Mutating a minibinder against a Deinococcus short-chain dehydrogenase/reductase

The target is a short-chain dehydrogenase/reductase family protein from Deinococcus.

Target sequence: MGTLDTLVYAAGAVLPGPVQQADPAAVRAVWNANYFGALWVLKHGLGRLTPGGRVYLLGARPDLVTARGFSQYAASKAALSRAAEIARLEARGIDITLVLPPAVDTGLWSQVGRVPRGAISPEVVAAALVQDRDGPPQRELRPEG

Starting binder sequence: DDERESTALAITKNRAVVLRVRAKRLKKDRVRLDFESSKGDRATVEVELVNDTAITDVRLGKKKFKFLVVDENLSVTAASS

Predicted structure:
């Protein structure tokens, strides 16, 4: 049986670009980080979890990411949300939480050239995860700062 | 495909550590992982993938953290038990 109680997938990529000028390599990189990586964690990780185990996946708030150049970032995070919804139906006894911070002050934003206003540190996100893990499962976790 | 850099949030009971992780495929079923924390701790491990995955413990500073490694895109995910 599974021996893990928690999985946290926090990878991501932005790589902005207008839709009509989408670069295939950048698009693949964004989708691989934001969607497929999380999919593979679900594929391989759900069976490694004990009953009551938890999976945390890094999503995005739609209002933050509906902006010029972010079509693939926003789309990949929306796809993740839908896949997680279906994975919850399939994975009885495991709780899957989408983590929806405001912008996080990481190296991710170097691809955009500046840290967005209201960004929180990854340490704040991590503290919220630790606290959430000790309480009842939630479908979404919205760290604020 | 044979190399990936990403962020992981390693979580223990009372704390979290933000990590940069570089994964590099050495062979079909063997991956090298290089970890670096925001506090400057570093570690390198090599893992053998069995059924497209590996679970490994990594010591960073005074603490030990667990990771799930997945073959399809060299995904590295923080884990706990």
């Amino acid at each position: 049986m599974g021996t893990l109680d928690t999985l946290v997938y926090a990878a991501g990529a932005v790589l902005p670009g207008p839709v009509q000028q989408a670069d295939p390599a950048a698009v693949r990189a964004v989708w691989n980080a934001n969607y497929f990586g999380a999919l593979w964690v679900l594929k391989h990780g759900l069976g490694r979890l004990t009953p009551g185990g938890r999976v945390y996946l890094l999503g995005a708030r739609p209002d933050l990411v509906t902006a010029r150049g972010f079509s693939q970032y926003a789309a990949s995070k929306a796809a993740l949300s839908r896949a997680a919804e279906i994975a919850r139906l399939e994975a009885r006894g495991i709780d899957i939480t989408l983590v929806l911070p405001p912008a996080v002050d990481t190296g991710l934003w170097s691809q955009v050239g500046r840290v967005p206003r209201g960004a929180i540190s990854p340490e704040v996100v991590a503290a919220a995860l630790v606290q959430d893990r000790d309480g009842p499962p939630q479908r979404e976790l919205r760290p604020e700062g | 495909d044979d190399e990936r850099e990403s962020t992981a949030l390693a979580i223990t009971k009372n704390r979290a550590v933000v990590l940069r992780v570089r994964a590099k495929r050495l062979k079909k079923d063997r991956v090298r992982l290089d970890f670096e924390s925001s506090k400057g701790d570093r570690a390198t491990v090599e893992v053998e993938l069995v059924n497209d995955t590996a679970i490994t413990d990594v010591r960073l500073g005074k603490k030990k953290f667990k990771f799930l490694v997945v073959d399809e895109n060299l995904s590295v995910t923080a884990a706990s038990s």

All structures and binding changes described here come from a computational model, so they are predictions rather than measurements.

The starting binder is the reference for round 1, which makes the mutation I55->V. Binder I55, in strand 5, rests against target L4 and R48. Predicted binding is unchanged, and the mutation is not kept. The shorter valine still reaches R48 but no longer L4, which suggests that this contact with L4 is dispensable.

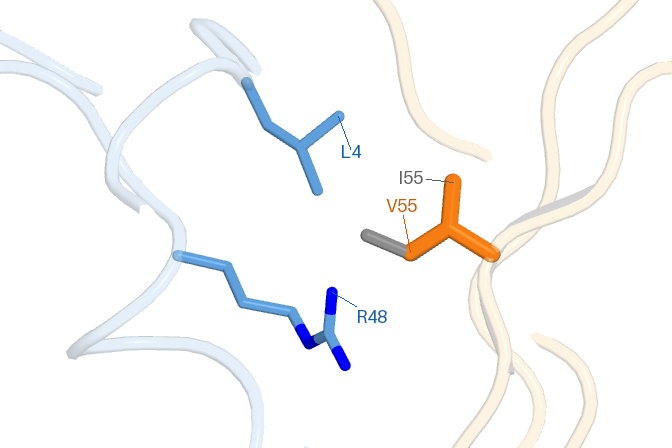
Binder I55->V beside target L4 and R48, with the old side chain in gray, the new one in orange and target residues in blue. Each close-up shows one of several predicted models, with close polar atoms joined by dashes; only those that persist from model to model count as bonds in the text.

Round 2 tests R4->V in binder strand 1, where the arginine only grazes target N32 and A33. The change is predicted to be tolerated, and the reference stays as it is. Valine makes no lasting contact with the target, but there was probably little to lose.

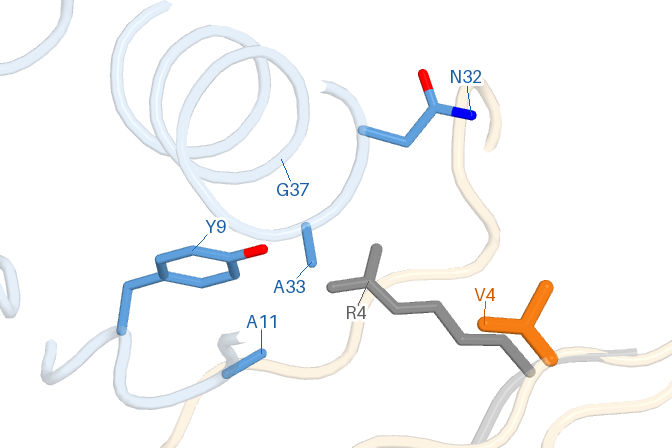
Binder R4->V with target Y9, A11, N32, A33 and G37.

In round 3, A79->K replaces an alanine in binder strand 7 that lies against target L4. Predicted binding is greatly reduced, so alanine stays. Lysine still touches L4, but nearby binder T77 loses its packing against target L7, V8 and Y9. A long, charged side chain probably fits this hydrophobic spot poorly and disturbs the way strand 7 lies along the target.

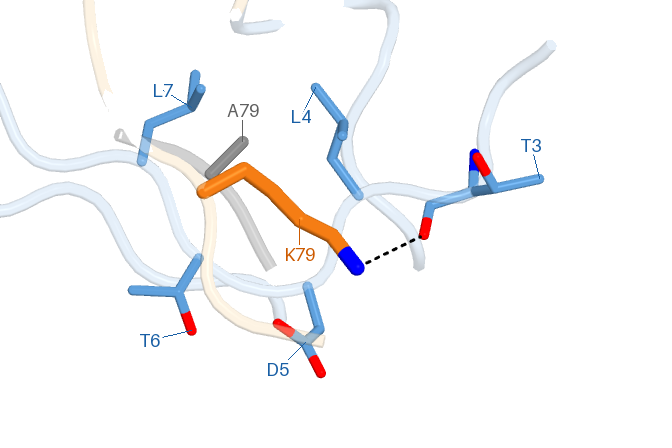
Binder A79->K with target residues T3 through L7.

Round 4 combines I55->E/A79->N. Both original residues touch target L4, and the isoleucine also meets target R48. The pair is predicted to be severely damaging and is discarded. Glutamate gains a salt bridge to R48 and a hydrogen bond to target T3, while asparagine remains against L4. Elsewhere some packing is gained, but binder E72, N73 and T77 lose theirs with target H44, W40 and L7, respectively. Polar groups around a leucine may cost more than the salt bridge returns, although the blame cannot be divided between the mutations.

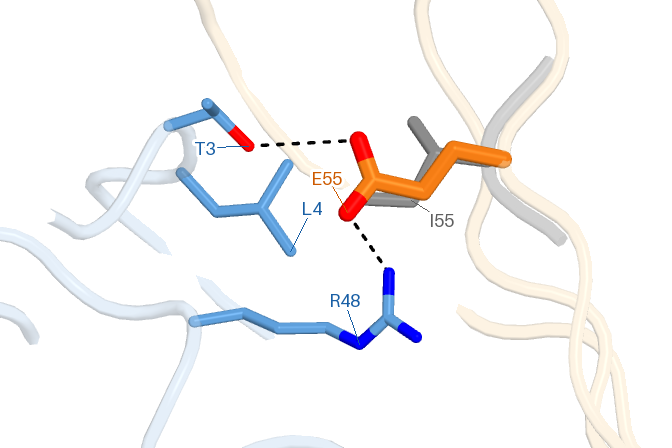
Binder I55->E with target T3, L4 and R48.

Round 5 tries I55->L, again altering the binder residue that meets target L4 and R48. The model predicts no change in binding, and isoleucine is retained. Leucine keeps the L4 contact, while binder L68 now reaches R48. Together with round 1, this suggests that aliphatic residues of similar size are interchangeable here.

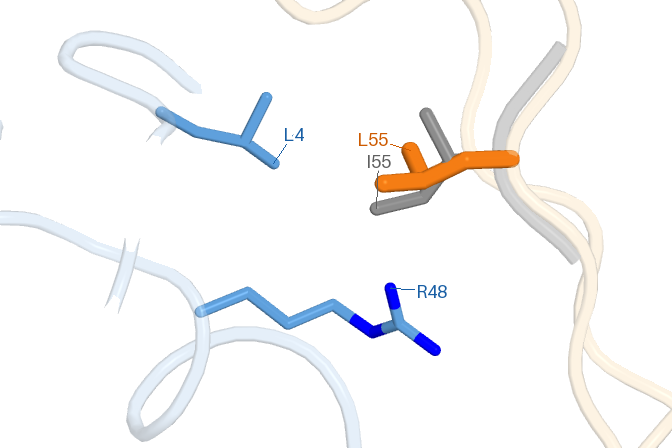
Binder I55->L with target L4 and R48.

The mutation in round 6 is S75->T, in binder strand 7, where serine makes only glancing contact with target Y9, G37 and V41. Predicted binding is improved, and this design becomes the reference. Threonine settles against Y9 and G37, and binder T77 now hydrogen-bonds to the backbone of target V8 and Y9. Some contacts are lost, including that of binder V70 with target W40 and the hydrogen bond from binder N73 to target N32. The added methyl group probably fills a small gap, and threonine's preference for β-strands may help to position its neighbours.

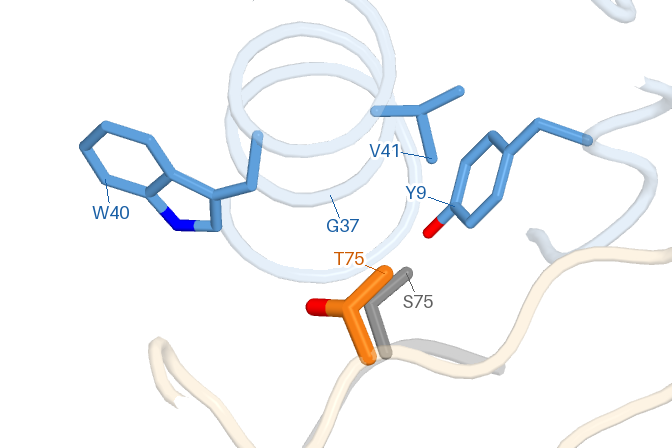
Binder S75->T with target Y9, G37, W40 and V41.

Round 7 applies V18->A/T75->S. Binder V18, in strand 2, touches target P122, and binder T75 sits against target Y9 and G37. The combination is predicted to weaken binding and is dropped. Alanine still reaches P122, but serine makes only faint contact, and binder T77 trades its hydrogen bonds to the target backbone for packing. Undoing round 6 could explain the result, so the effect of V18->A itself remains uncertain.

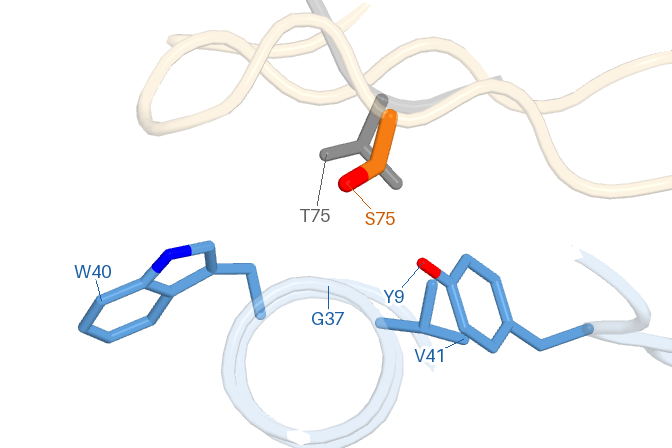
Binder T75->S with target Y9, G37, W40 and V41.

Round 8 introduces R59->Q at a position in binder strand 5 that has no persistent contact with the target. Predicted binding is unaffected, and the reference stands. Glutamine also stays clear of the target, so the charge at this position seems to matter little.

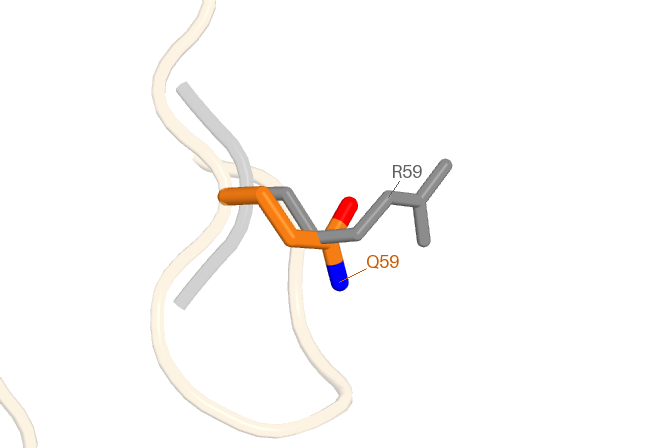
Binder R59->Q, with no target residue near enough to be drawn.

Round 9 pairs T53->Y/A79->G. Binder T53, in strand 5, lies against target H44 and hydrogen-bonds to target R48, while binder A79 touches target L4. Together they reduce predicted binding, and neither is kept. Tyrosine preserves the threonine's interactions and adds packing with R48. Glycine, however, loses L4 and only brushes target T6 and L7, and binder T75 loses its contact with target Y9. A flexible glycine may loosen strand 7, but the bulky tyrosine could also be responsible.

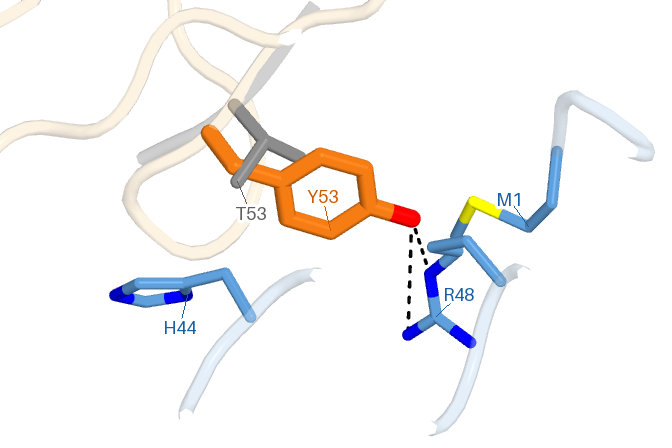
Binder T53->Y with target M1, H44 and R48.

With I55->W, round 10 puts a large aromatic residue where isoleucine meets target L4 and R48. This is predicted to be damaging, and the reference is unchanged. Tryptophan keeps both contacts and reaches target L7, but binder L68 loses its own contact with L7. The hydrogen bond from binder T53 to R48 and the salt bridge from binder E72 to target K43 also disappear, despite some gains elsewhere. The ring probably crowds a site that accommodates valine, leucine or isoleucine.

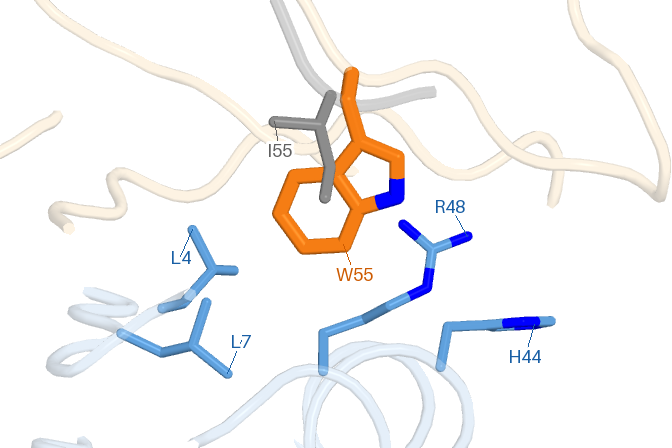
Binder I55->W with target L4, L7, H44 and R48.

Round 11 makes I11->V in binder strand 1, where isoleucine leans on target L129 and R133. The model treats the substitution as tolerated, and it is not carried forward. Valine touches target V8 instead, so one hydrophobic contact may be making up for another.

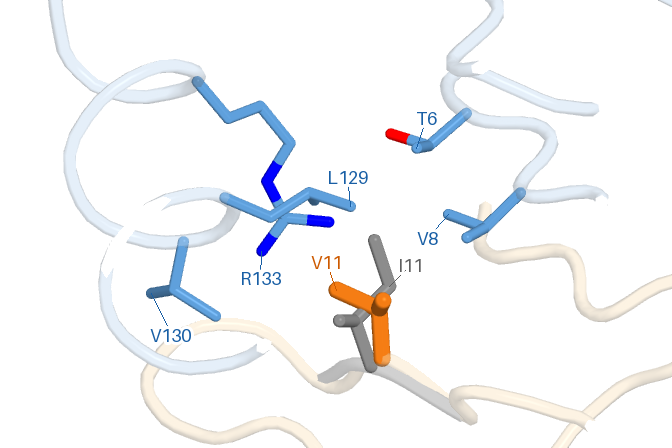
Binder I11->V with target T6, V8, L129, V130 and R133.

In round 12, S38->N changes a binder loop residue that has no regular partner on the target. Predicted binding stays the same, as does the reference. Asparagine does form a hydrogen bond with target E123, but a bond at the edge of an interface may be worth little more than the bonds to water that it replaces.

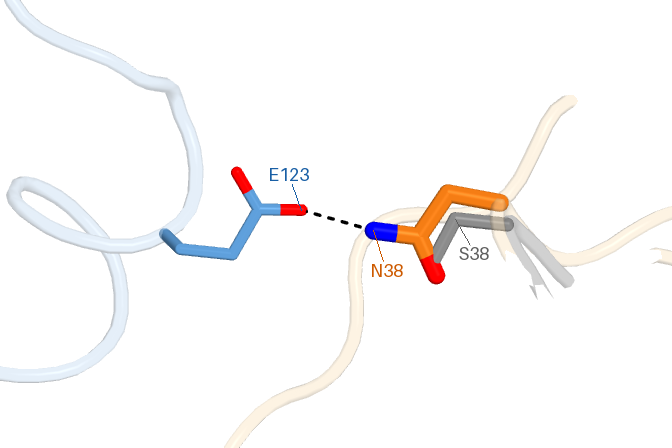
Binder S38->N with target E123.

Round 13 brings together L9->I/V70->I. Binder L9, in strand 1, touches target A126, and binder V70, in strand 6, touches target H44. The pair is predicted to strengthen binding and gives the new reference. Both isoleucines keep these contacts, with binder I9 adding target A10 and L129 and binder I70 adding target W40 and V41, although binder N73 loses its contact with W40. Fuller hydrophobic packing against the target's helices is the likely reason, since isoleucine is both nonpolar and well suited to a strand. Neither mutation is tested alone, so they share the credit.

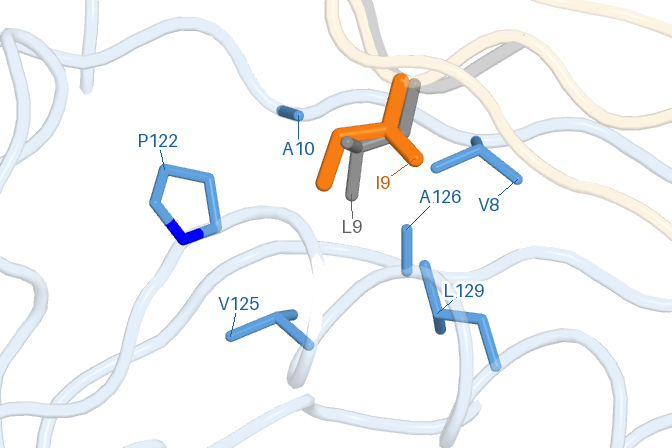
Binder L9->I with target V8, A10, P122, V125, A126 and L129.

Round 14 tests A78->V in binder strand 7, where alanine pairs with target V8 through backbone hydrogen bonding. Predicted binding is reduced, so alanine remains. Valine preserves the pairing and adds no contact, and the contacts do not explain the loss.

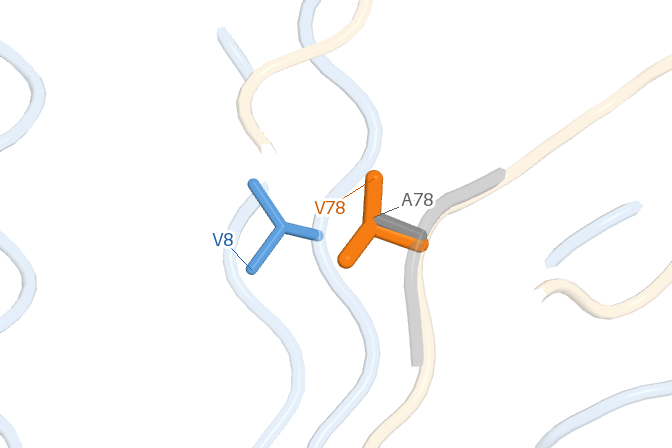
Binder A78->V with target V8.

Round 15 applies S38->T/T77->A. Binder S38 just brushes target E123, whereas binder T77 hydrogen-bonds to the backbone of target V8 and Y9 and rests against Y9 and V41. The pair leaves predicted binding unchanged and is not adopted. Alanine retains only the V41 contact, while binder T38 reaches target W109 and V112, binder R20 also meets W109, and binder N73 hydrogen-bonds to target N32. Either these gains offset the loss, or the hydrogen bonds of T77 matter less than they appear to.

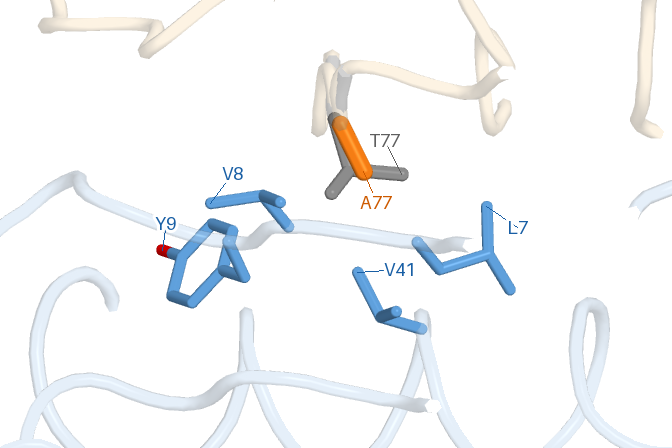
Binder T77->A with target L7, V8, Y9 and V41.

The mutations in round 16 are R4->Y/S80->G. In the present reference, binder R4 hydrogen-bonds to target Y9. Binder S80, in strand 7, pairs with the backbone of target D5 and T6 and makes further hydrogen bonds to them and to target R133. The change is predicted to weaken binding and is rejected. Tyrosine only skims target Y9 and A11, and glycine keeps the backbone pairing alone. Losing the serine hydroxyl is a plausible cause, given that position 4 tolerated valine in an earlier background, but this round does not isolate it.

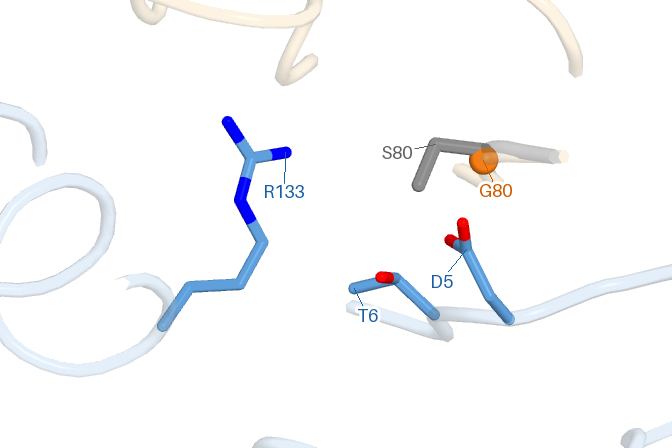
Binder S80->G with target D5, T6 and R133.

Round 17 combines R4->F/T77->A, replacing the arginine that hydrogen-bonds to target Y9 and the threonine that engages target V8, Y9 and V41. These mutations are predicted to be tolerated, and the reference holds. Phenylalanine and binder S6 now touch target A11, binder T7 loses its backbone bond to A11, and alanine again keeps only V41. With round 15, this suggests that threonine is not essential at position 77. Tolerance of an aromatic residue at position 4 also points tentatively to S80->G as the trouble in round 16.

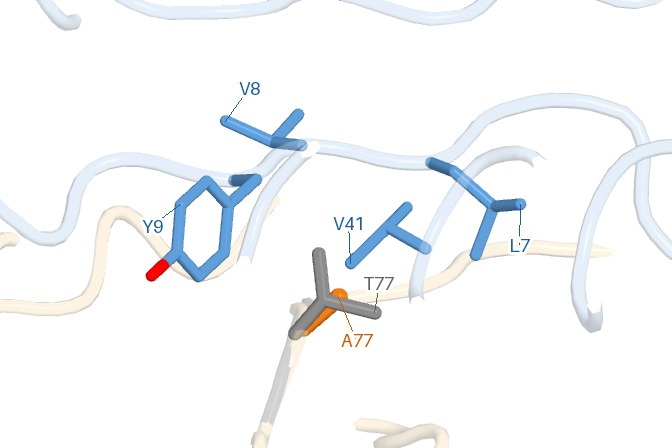
Binder T77->A, made alongside R4->F, with target L7, V8, Y9 and V41.

The best design overall is the one from round 13, carrying L9->I/V70->I/S75->T. Its predicted binding is greatly improved over the start, and its interface is modelled with confidence.

Final binder sequence: DDERESTAIAITKNRAVVLRVRAKRLKKDRVRLDFESSKGDRATVEVELVNDTAITDVRLGKKKFKFLVIDENLTVTAASS

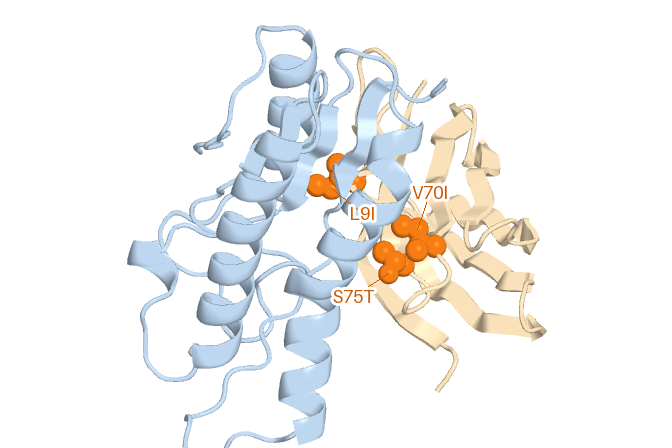
The final complex, with the target in pale blue, the binder in pale orange and the side chains that differ from the start as orange spheres.

The predictions favor a binder that pairs its backbone with the target's strand and fills the neighbouring surfaces with modest, mostly nonpolar side chains. Binder A78 and S80 pair with target V8, T6 and D5, and binder T7 with target A11. Around this framework, the preferred residues are threonine at binder position 75, against target Y9 and G37, and isoleucines at positions 9 and 70, favored as a pair, against target A10, A126 and L129 and target W40, V41 and H44. Position 55 suits a medium aliphatic residue near target L4 and R48. Alanine is the best choice seen at 78 and 79, and serine is probably worth keeping at 80. Binder T53 and E72 supply polar links to target R48 and K43, though neither is tested alone, while positions 4, 11, 38, 59 and 77 allow some variation.

The model disfavors lysine at binder position 79 most clearly among single mutations, along with tryptophan at 55 and valine at 78. The combinations that put polar residues around target L4 or glycine in strand 7 also reduce predicted binding. An added salt bridge or hydrogen bond brings no predicted gain in these rounds unless it comes with closer packing.